The target is a post-transcriptional regulator from Bacillales.

Target sequence: MPEHELMQCIEELCNSKAREFRMYGYENVTGEQVWACVSENYRRGWPRLNRLVNDIISLKANRFMNWLMLSVYKDDDDKNEKK

Starting nanobody, numbered sequentially rather than by an antibody scheme: QVQLQESGGGLVQAGGSLRLSCAASGSGVLIYKVGWYRQAPGKEREQVAGIKINDGATYADSVKGRFTISRDNDTVYLQMNSLKPEDTAVYYCAAYVARPFPGYKTQTYWGQGTQVTVSS

Predicted complex (target, then binder):
Amino acid sequence: MPEHELMQCIEELCNSKAREFRMYGYENVTGEQVWACVSENYRRGWPRLNRLVNDIISLKANRFMNWLMLSVYKDDDDKNEKK
Amino acid sequence: QVQLQESGGGLVQAGGSLRLSCAASGSGVLIYKVGWYRQAPGKEREQVAGIKINDGATYADSVKGRFTISRDNDTVYLQMNSLKPEDTAVYYCAAYVARPFPGYKTQTYWGQGTQVTVSS
């Protein structure tokens, strides 16, 4: 099935990117986190296949880490805790 | 969650043209295929066209040469030319969505439909 091959390719690309980030010293990075970061940009539609692949391959560690840290801080603010 | 909005339907005389649009909104999902379907009163819903993420297009025999499916980054279009009264139906877009990780899952989302009426 063509969609099975597409999903397997995406998973392999994201896992490879996560391994790249772990080689740079960013522990506990997973392919699922890479996918969550990249796919956030597809909110209003869908990419062509080559853009999807390029978005994964070109993702930089600093952009990924900034995205991850913003998600943590945003969750704390959303808890509506007293200061 | 994915929401689909069809637009572009209406009343047109036979031989005329209409262009339908399907805009998607949502995050964290991958649309790998969009289909256009139609349902006339008293008939089963049928696929008239589909387009994949690699831009491969398919058409029902009843619309080949008259309908063209295309897309840009945000929207899928159905150009309907040489319309006939038998093309009268509610037209729906359907998005075939996948979530990679863990082990992919697929789901289909449907729009509310847009009425196309072709008068003789």
């Amino acid at each position: 099935m063509p969609e099975h091959e597409l999903m397997q390719c995406i998973e392999e690309l994201c896992n490879s990117k996560a391994r790249e980030f772990r080689m740079y010293g960013y522990e506990n990075v997973t392919g699922e986190q890479v996918w969550a970061c990249v796919s956030e940009n597809y909110r209003r539609g869908w990419p062509r296949l080559n853009r999807l692949v390029n978005d994964i391959i070109s993702l930089k560690a600093n952009r990924f880490m900034n995205w991850l840290m913003l998600s943590v801080y945003k969750d704390d603010d959303d808890k509506n805790e007293k200061k | 969650q994915v929401q689909l909005q069809e637009s572009g339907g209406g009343l047109v005389q036979a031989g005329g043209s209409l262009r339908l649009s399907c805009a998607a909104s949502g995050s964290g999902v991958l649309i790998y295929k969009v289909g256009w379907y139609r349902q006339a009163p008293g008939k089963e819903r049928e696929q008239v066209a589909g387009i994949k993420i690699n831009d491969g297009a398919t058409y029902a025999d009843s619309v080949k040469g008259r309908f063209t499916i295309s897309r840009d980054n945000d929207t899928v279009y159905l150009q309907m030319n040489s319309l006939k009264p038998e093309d009268t139906a509610v037209y729906y877009c359907a998005a075939y969505v996948a979530r990679p990780f863990p082990g992919y899952k697929t789901q289909t989302y449907w729009g509310q439909g847009t009425q196309v009426t072709v008068s003789s």

Every structure and every effect on binding here is a computed estimate, not a measurement.

Q: In the nanobody's CDR2, I51 rests against target W46, and I53 against target W46 and L49. What consequence is I51E/I53M predicted to have for binding?

A: Binding becomes weaker in the prediction, and the starting design remains the baseline. The variant cannot be placed reliably. A charged glutamate beside the tryptophan ring is a plausible cause, though the methionine may share the blame.

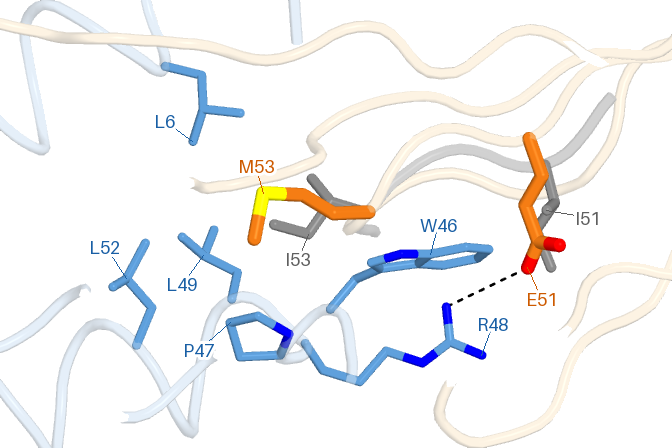
I51E/I53M near target W46 and L49, with old side chains in gray, new ones in orange and target residues in blue. Only one of the repeated predictions is pictured each time, with dashes for its possible hydrogen bonds; only those that persist from model to model count as bonds in the text.

Q: Binder I51 touches target W46, while P100 in CDR3 lies against target M7, I10 and W35. Is the nanobody predicted to be a worse binder after I51M/P100D?

A: Yes, it is expected to bind worse, and no dependable pose emerges. Aspartate would bring a charge into a hydrophobic patch, but its effect cannot be separated from that of I51M.

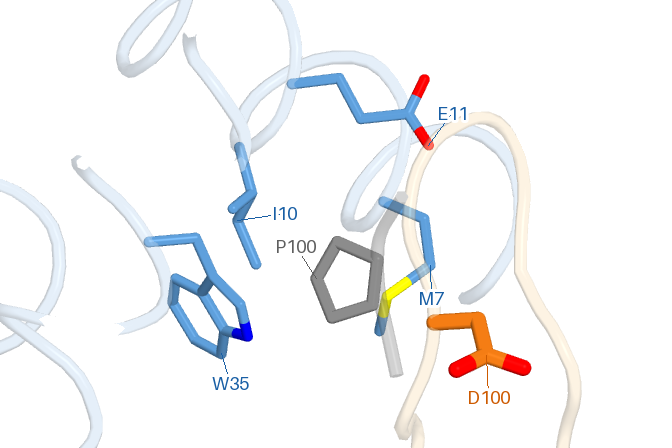
P100D, laid onto the baseline pose, with target M7, I10 and W35.

Q: Binder I53 contacts target W46 and L49. In CDR3, F101 meets target E11, C14, G31, E32 and W35, and Y104 meets target H4 and M7. Does I53V/F101Y/Y104L leave the predicted affinity intact?

A: No, predicted affinity drops, and the docking is uncertain. Valine and leucine are smaller than the residues they replace and may cover less of the target, but no single mutation can be held responsible.

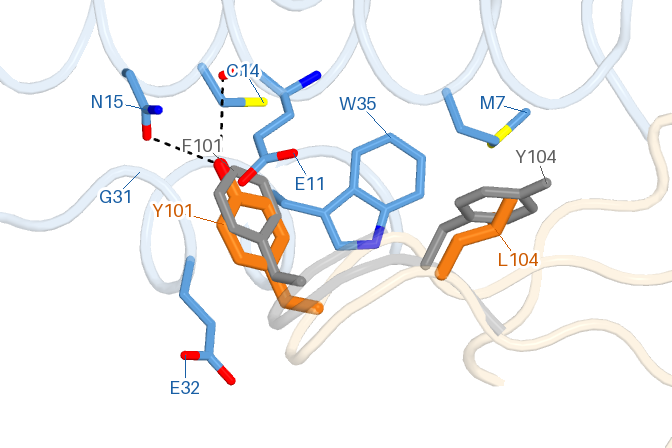
F101Y and Y104L with target M7, E11, N15 and W35.

Q: Binder I31 in CDR1 leans on target W46, and F101 sits among target E11, C14, G31, E32 and W35. Would the I31Y/F101E variant be expected to bind more weakly than the baseline, or more strongly?

A: Much more weakly, most likely, with no trustworthy pose. Glutamate removes an aromatic ring and could repel target E11 and E32. The bulkier tyrosine may also crowd target W46.

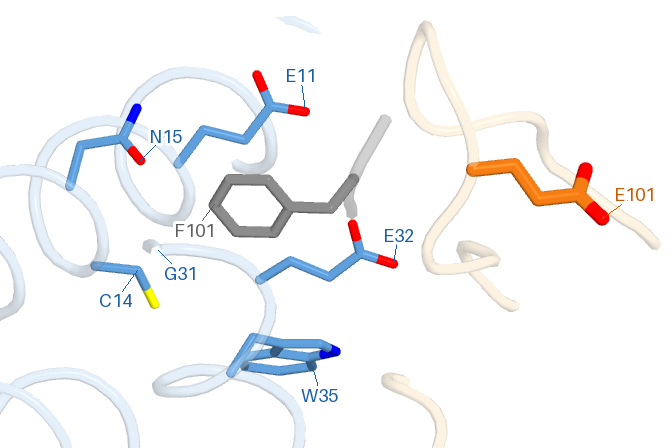
F101E, laid onto the baseline pose, with target E11, E32 and W35.

Q: Binder A98 in CDR3 touches target M7. Would ordering A98R be expected to give me a better binder than I have now?

A: No, the prediction is an equivalent binder, so the baseline stays. R98 keeps the M7 contact and forms a salt bridge with target E3, to which binder Y32 and T106 now hydrogen-bond. Binder Y104, however, leaves target H4 and M7, so gains and losses may cancel.

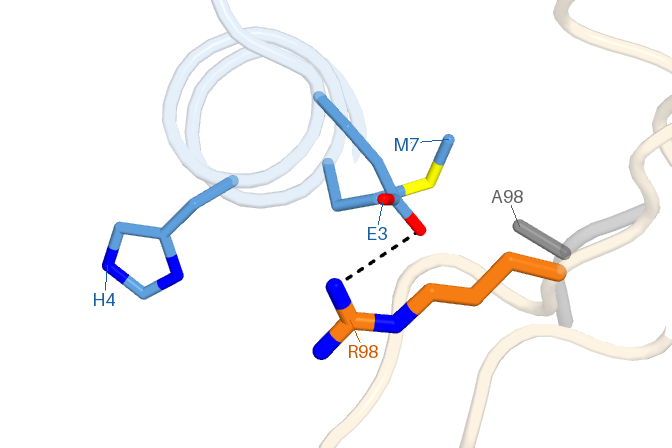
A98R with target E3, H4 and M7.

Q: Binder Y32 in CDR1 lies against target E3. What does Y32P do to predicted binding?

A: Predicted binding becomes weaker, and the nanobody has no well-defined placement. Proline removes the aromatic side chain and restricts the backbone next to I31, which touches target W46. Either change could matter.

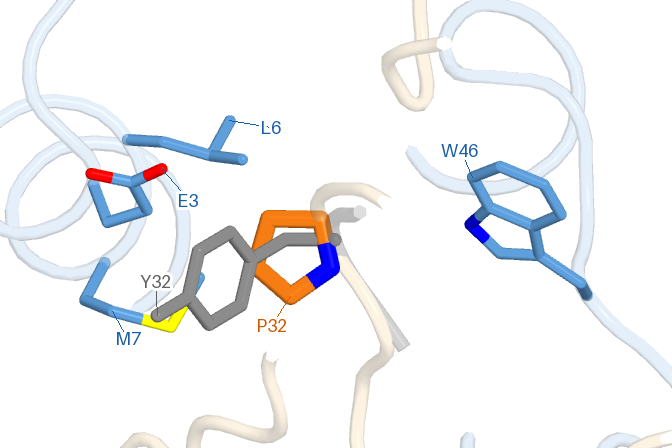
Y32P with target E3, L6, M7 and W46.

Q: Binder V29 in CDR1 has no consistent contact, while Y104 touches target H4 and M7. Is the nanobody predicted to bind worse than the baseline after V29F/Y104F?

A: No, it is expected to bind about the same, and the pair is not kept. F29 only grazes target W35, while F104 retains M7 but loses H4. The hydroxyl of Y104 seems dispensable here, unless F29 makes up for it.

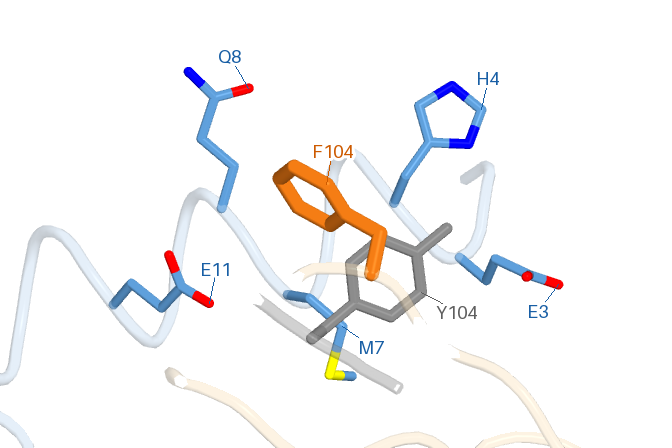
Y104F with target H4, M7 and E11.

Q: Binder F101 contacts target E11, C14, G31, E32 and W35, and its neighbor P102 just brushes E32. Does F101Y/P102I leave the predicted affinity intact?

A: Predicted affinity actually increases, and this pair enters the baseline. Y101 keeps the phenylalanine's contacts and adds hydrogen bonds with target E11 and N15, while I102 makes no lasting contact. Tyrosine plausibly suits a site that is partly hydrophobic and partly polar, although I102 could affect the loop's shape. F101Y also appeared in the third trial, so a losing combination need not condemn each member.

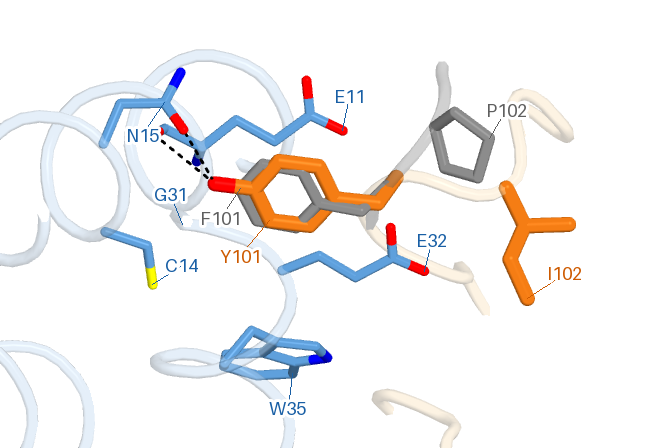
F101Y/P102I with target E11, N15, E32 and W35.

Q: Binder G26 in CDR1 shares a backbone hydrogen bond with target R43, and P100 rests on target M7, I10 and W35. Would G26P/P100G be expected to bind more weakly than the baseline, or more strongly?

A: Far more weakly, most likely, and no reliable complex is found. Proline could distort the CDR1 backbone, while glycine removes hydrophobic surface and loosens CDR3. Their shares are unknown.

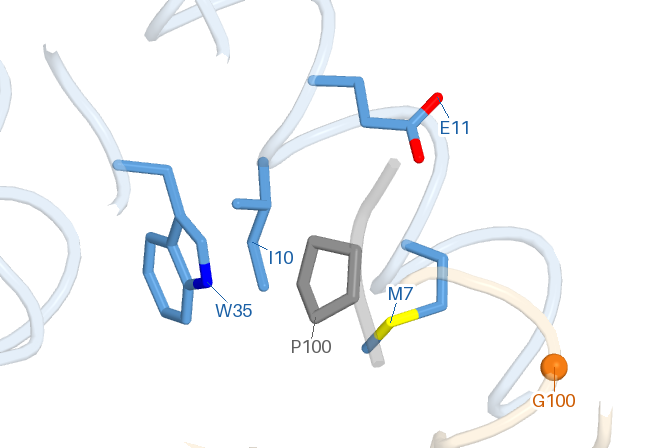
P100G, laid onto the baseline pose, with target M7, I10 and W35.

Q: Binder P100 fits against target M7, I10 and W35. Would ordering P100W be expected to give me a better binder?

A: No, the prediction is a much worse one. W100 moves over to target E11, C14, G31, E32 and W35, the site used by binder Y101, which loses its hydrogen bonds and packing with E11. Binder I53 gains a contact with target L6, evidently too little to compensate. The large ring seems to compete with its neighbor instead of filling proline's place.

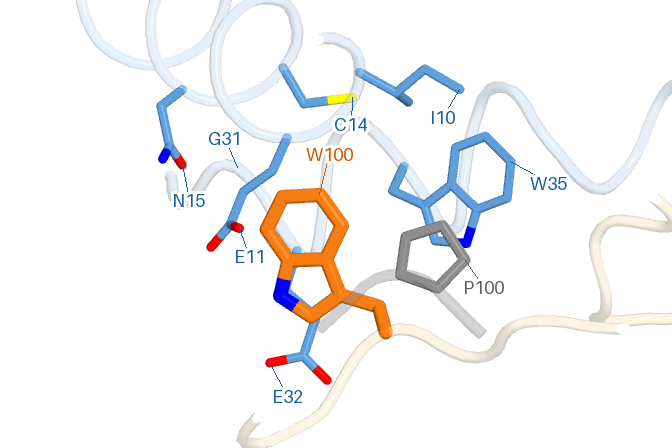
P100W with target E11, C14, E32 and W35.

Q: Binder A98 touches target M7. What consequence is A98R predicted to have now that the baseline carries F101Y/P102I?

A: Predicted binding becomes stronger, and R98 is carried forward. It lies along target E3 and M7, this time without a salt bridge. Binder S25 and G26 gain hydrogen bonds to the backbone of target R43 and Y42, respectively, while binder L30 loses target W35. The benefit may come from this resettling of the interface. A mutation's value can depend on the rest of the sequence.

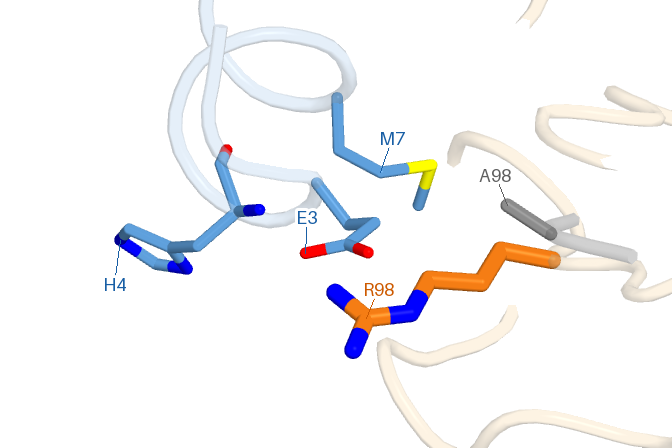
A98R with target E3, H4 and M7.

Q: Binder L30 in CDR1 nestles against target L6, M7 and I10, D55 in CDR2 forms a salt bridge with target R48, and R99 in CDR3 skims target M7. Is the nanobody predicted to bind worse after L30I/D55N/R99N?

A: Yes, it is expected to bind far worse. It docks differently, with I30 against target W35 and A36 and neither asparagine holding a contact. Losing the salt bridge and reshaping the side chain at 30 may both undermine the earlier pose.

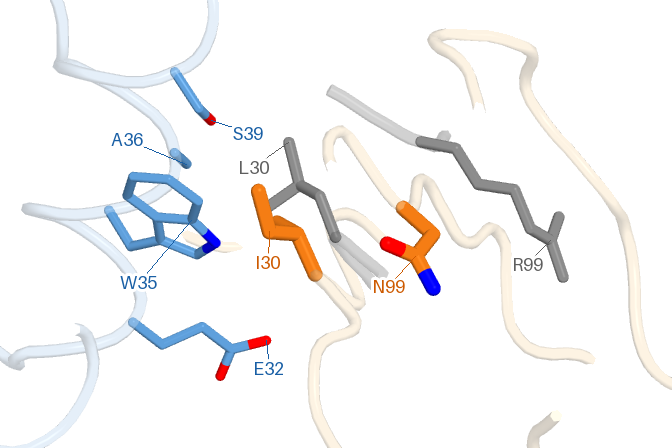
L30I and R99N, with the old binder laid onto the new pose, near target W35 and A36.

Q: Binder D55 pairs with target R48, and P100 contacts target M7, I10 and W35. Binder Y104 touches target H4 and M7 and hydrogen-bonds to E11. Does D55N/P100K/Y104Q leave the predicted affinity intact?

A: No, predicted affinity drops sharply, and the placement becomes unreliable. The variant gives up a charge pair, brings lysine to a hydrophobic patch and removes an aromatic ring. Any of these could contribute.

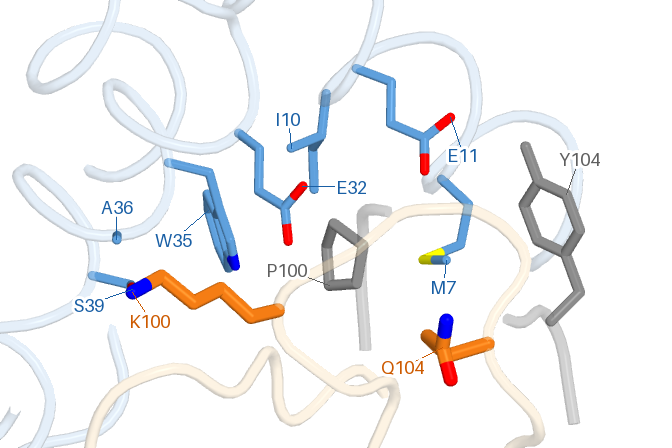
P100K and Y104Q, laid onto the baseline pose, with target M7, I10, E11 and W35.

Q: Binder N54 in CDR2 lightly contacts target M1 and L49, while Y104 engages target H4, M7 and E11. Would N54Y/Y104I be expected to bind more weakly than the baseline, or more strongly?

A: Much more weakly, most likely. Y54 spreads across target L6 and W46 through L49 and hydrogen-bonds to the P47 backbone, but I104 loses touch with the target. The pose shifts, and binder S25 releases target R43, R44 and G45. The new contacts seem not to repay those lost elsewhere.

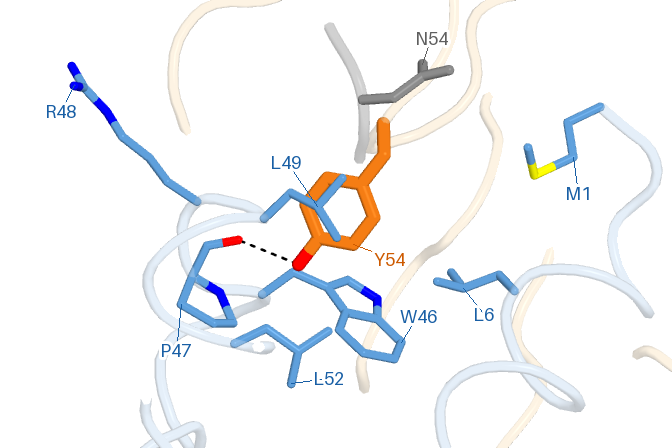
N54Y with target L6, W46, P47, R48 and L49.

Q: Binder R98 lies along target E3 and M7. Would ordering R98H be expected to give me a better binder?

A: No, the prediction is a far worse one. H98 touches both residues and hydrogen-bonds to the E3 backbone, and binder L30 regains target W35. However, binder S25 and G26 lose the hydrogen bonds that arrived with arginine. The shorter, mostly neutral histidine may not support the same seating.

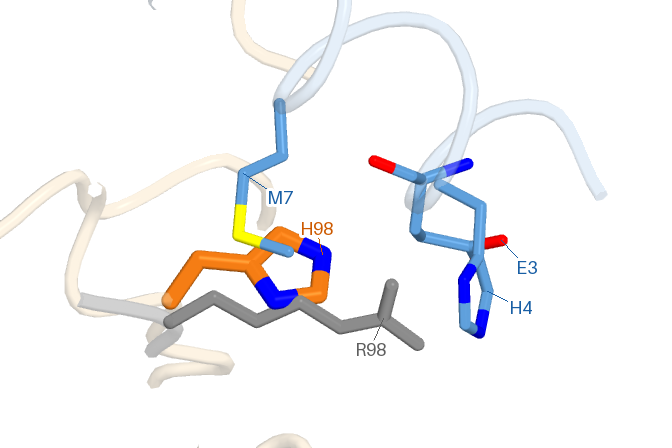
R98H with target E3, H4 and M7.

Q: Binder Y32 rests against target E3. What consequence is Y32R predicted to have for binding?

A: Predicted binding becomes much weaker. R32 keeps the contact and adds a salt bridge to target E3, so the contacts do not explain the loss. Since proline also fares poorly here, the tyrosine ring may help shape the binder's loops.

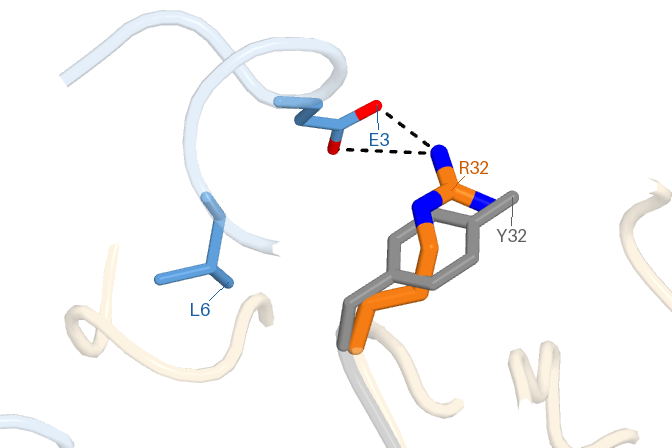
Y32R with target E3 and L6.

Q: In CDR3, binder V97 has no consistent contact, R99 skims target M7, and I102 brushes target E32. Is the nanobody predicted to bind worse after V97G/R99Y/I102P?

A: No, it is expected to bind better, and all three mutations are kept. Y99 hydrogen-bonds to target E32 and lies against E32, W35 and K79. The restored P102 meets target E11, and G97 grazes target N80. Binder L30 regains target W35 and Y101 bonds to the target's G31 backbone, while some contacts go, including binder P100's with target M7. Y99 looks a likely contributor, but it is not tested alone.

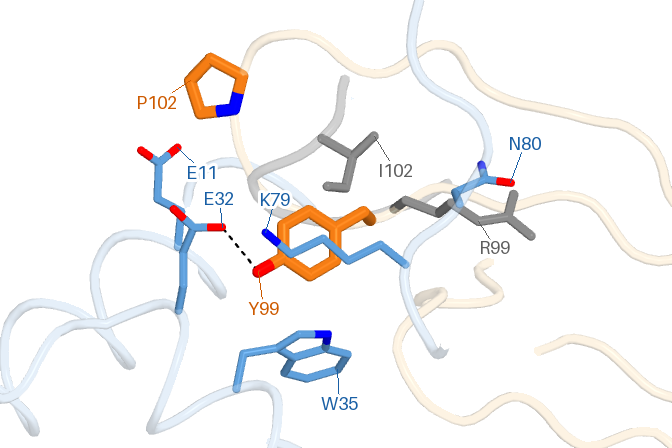
R99Y and I102P with target E11, E32, W35 and K79.

The best design overall carries V97G/A98R/R99Y/F101Y. It is predicted to bind far better than the start, with a confidently modelled interface.

Final sequence: QVQLQESGGGLVQAGGSLRLSCAASGSGVLIYKVGWYRQAPGKEREQVAGIKINDGATYADSVKGRFTISRDNDTVYLQMNSLKPEDTAVYYCAAYGRYPYPGYKTQTYWGQGTQVTVSS

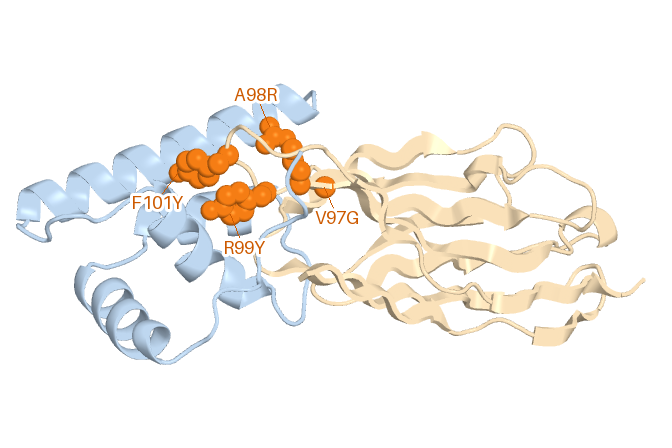
The whole final complex, with the target pale blue, the binder pale orange and side chains that differ from the start as orange spheres.

The predictions favor a binder that covers two hydrophobic areas of this target. Around target W46, binder I31, V34, I51, I53 and V76 supply aliphatic side chains. Nearby, binder R71 and N73 hydrogen-bond to the target's backbone, D55 pairs with target R48, and S25 and G26 hold the backbone of target R43 and Y42. Much of this area is not tested one mutation at a time, so its importance is inferred.

Around target M7, I10 and W35, the predictions favor leucine at binder position 30 and a compact proline at 100. At the polar rim, they favor tyrosines at 99 and 101, which combine ring packing with hydrogen bonds to target E32 and N15. Near target E3, they favor tyrosine at 32 and, once CDR3 carries F101Y/P102I, arginine at 98. Every variant without an aromatic ring at 104 scores as a weaker predicted binder, though all carry other mutations.

The predictions argue against charges in the hydrophobic areas, replacing P100, and bulky side chains that displace neighboring contacts. They also caution against trusting a new salt bridge or hydrogen bond on its own, since either can appear in a design expected to bind much worse.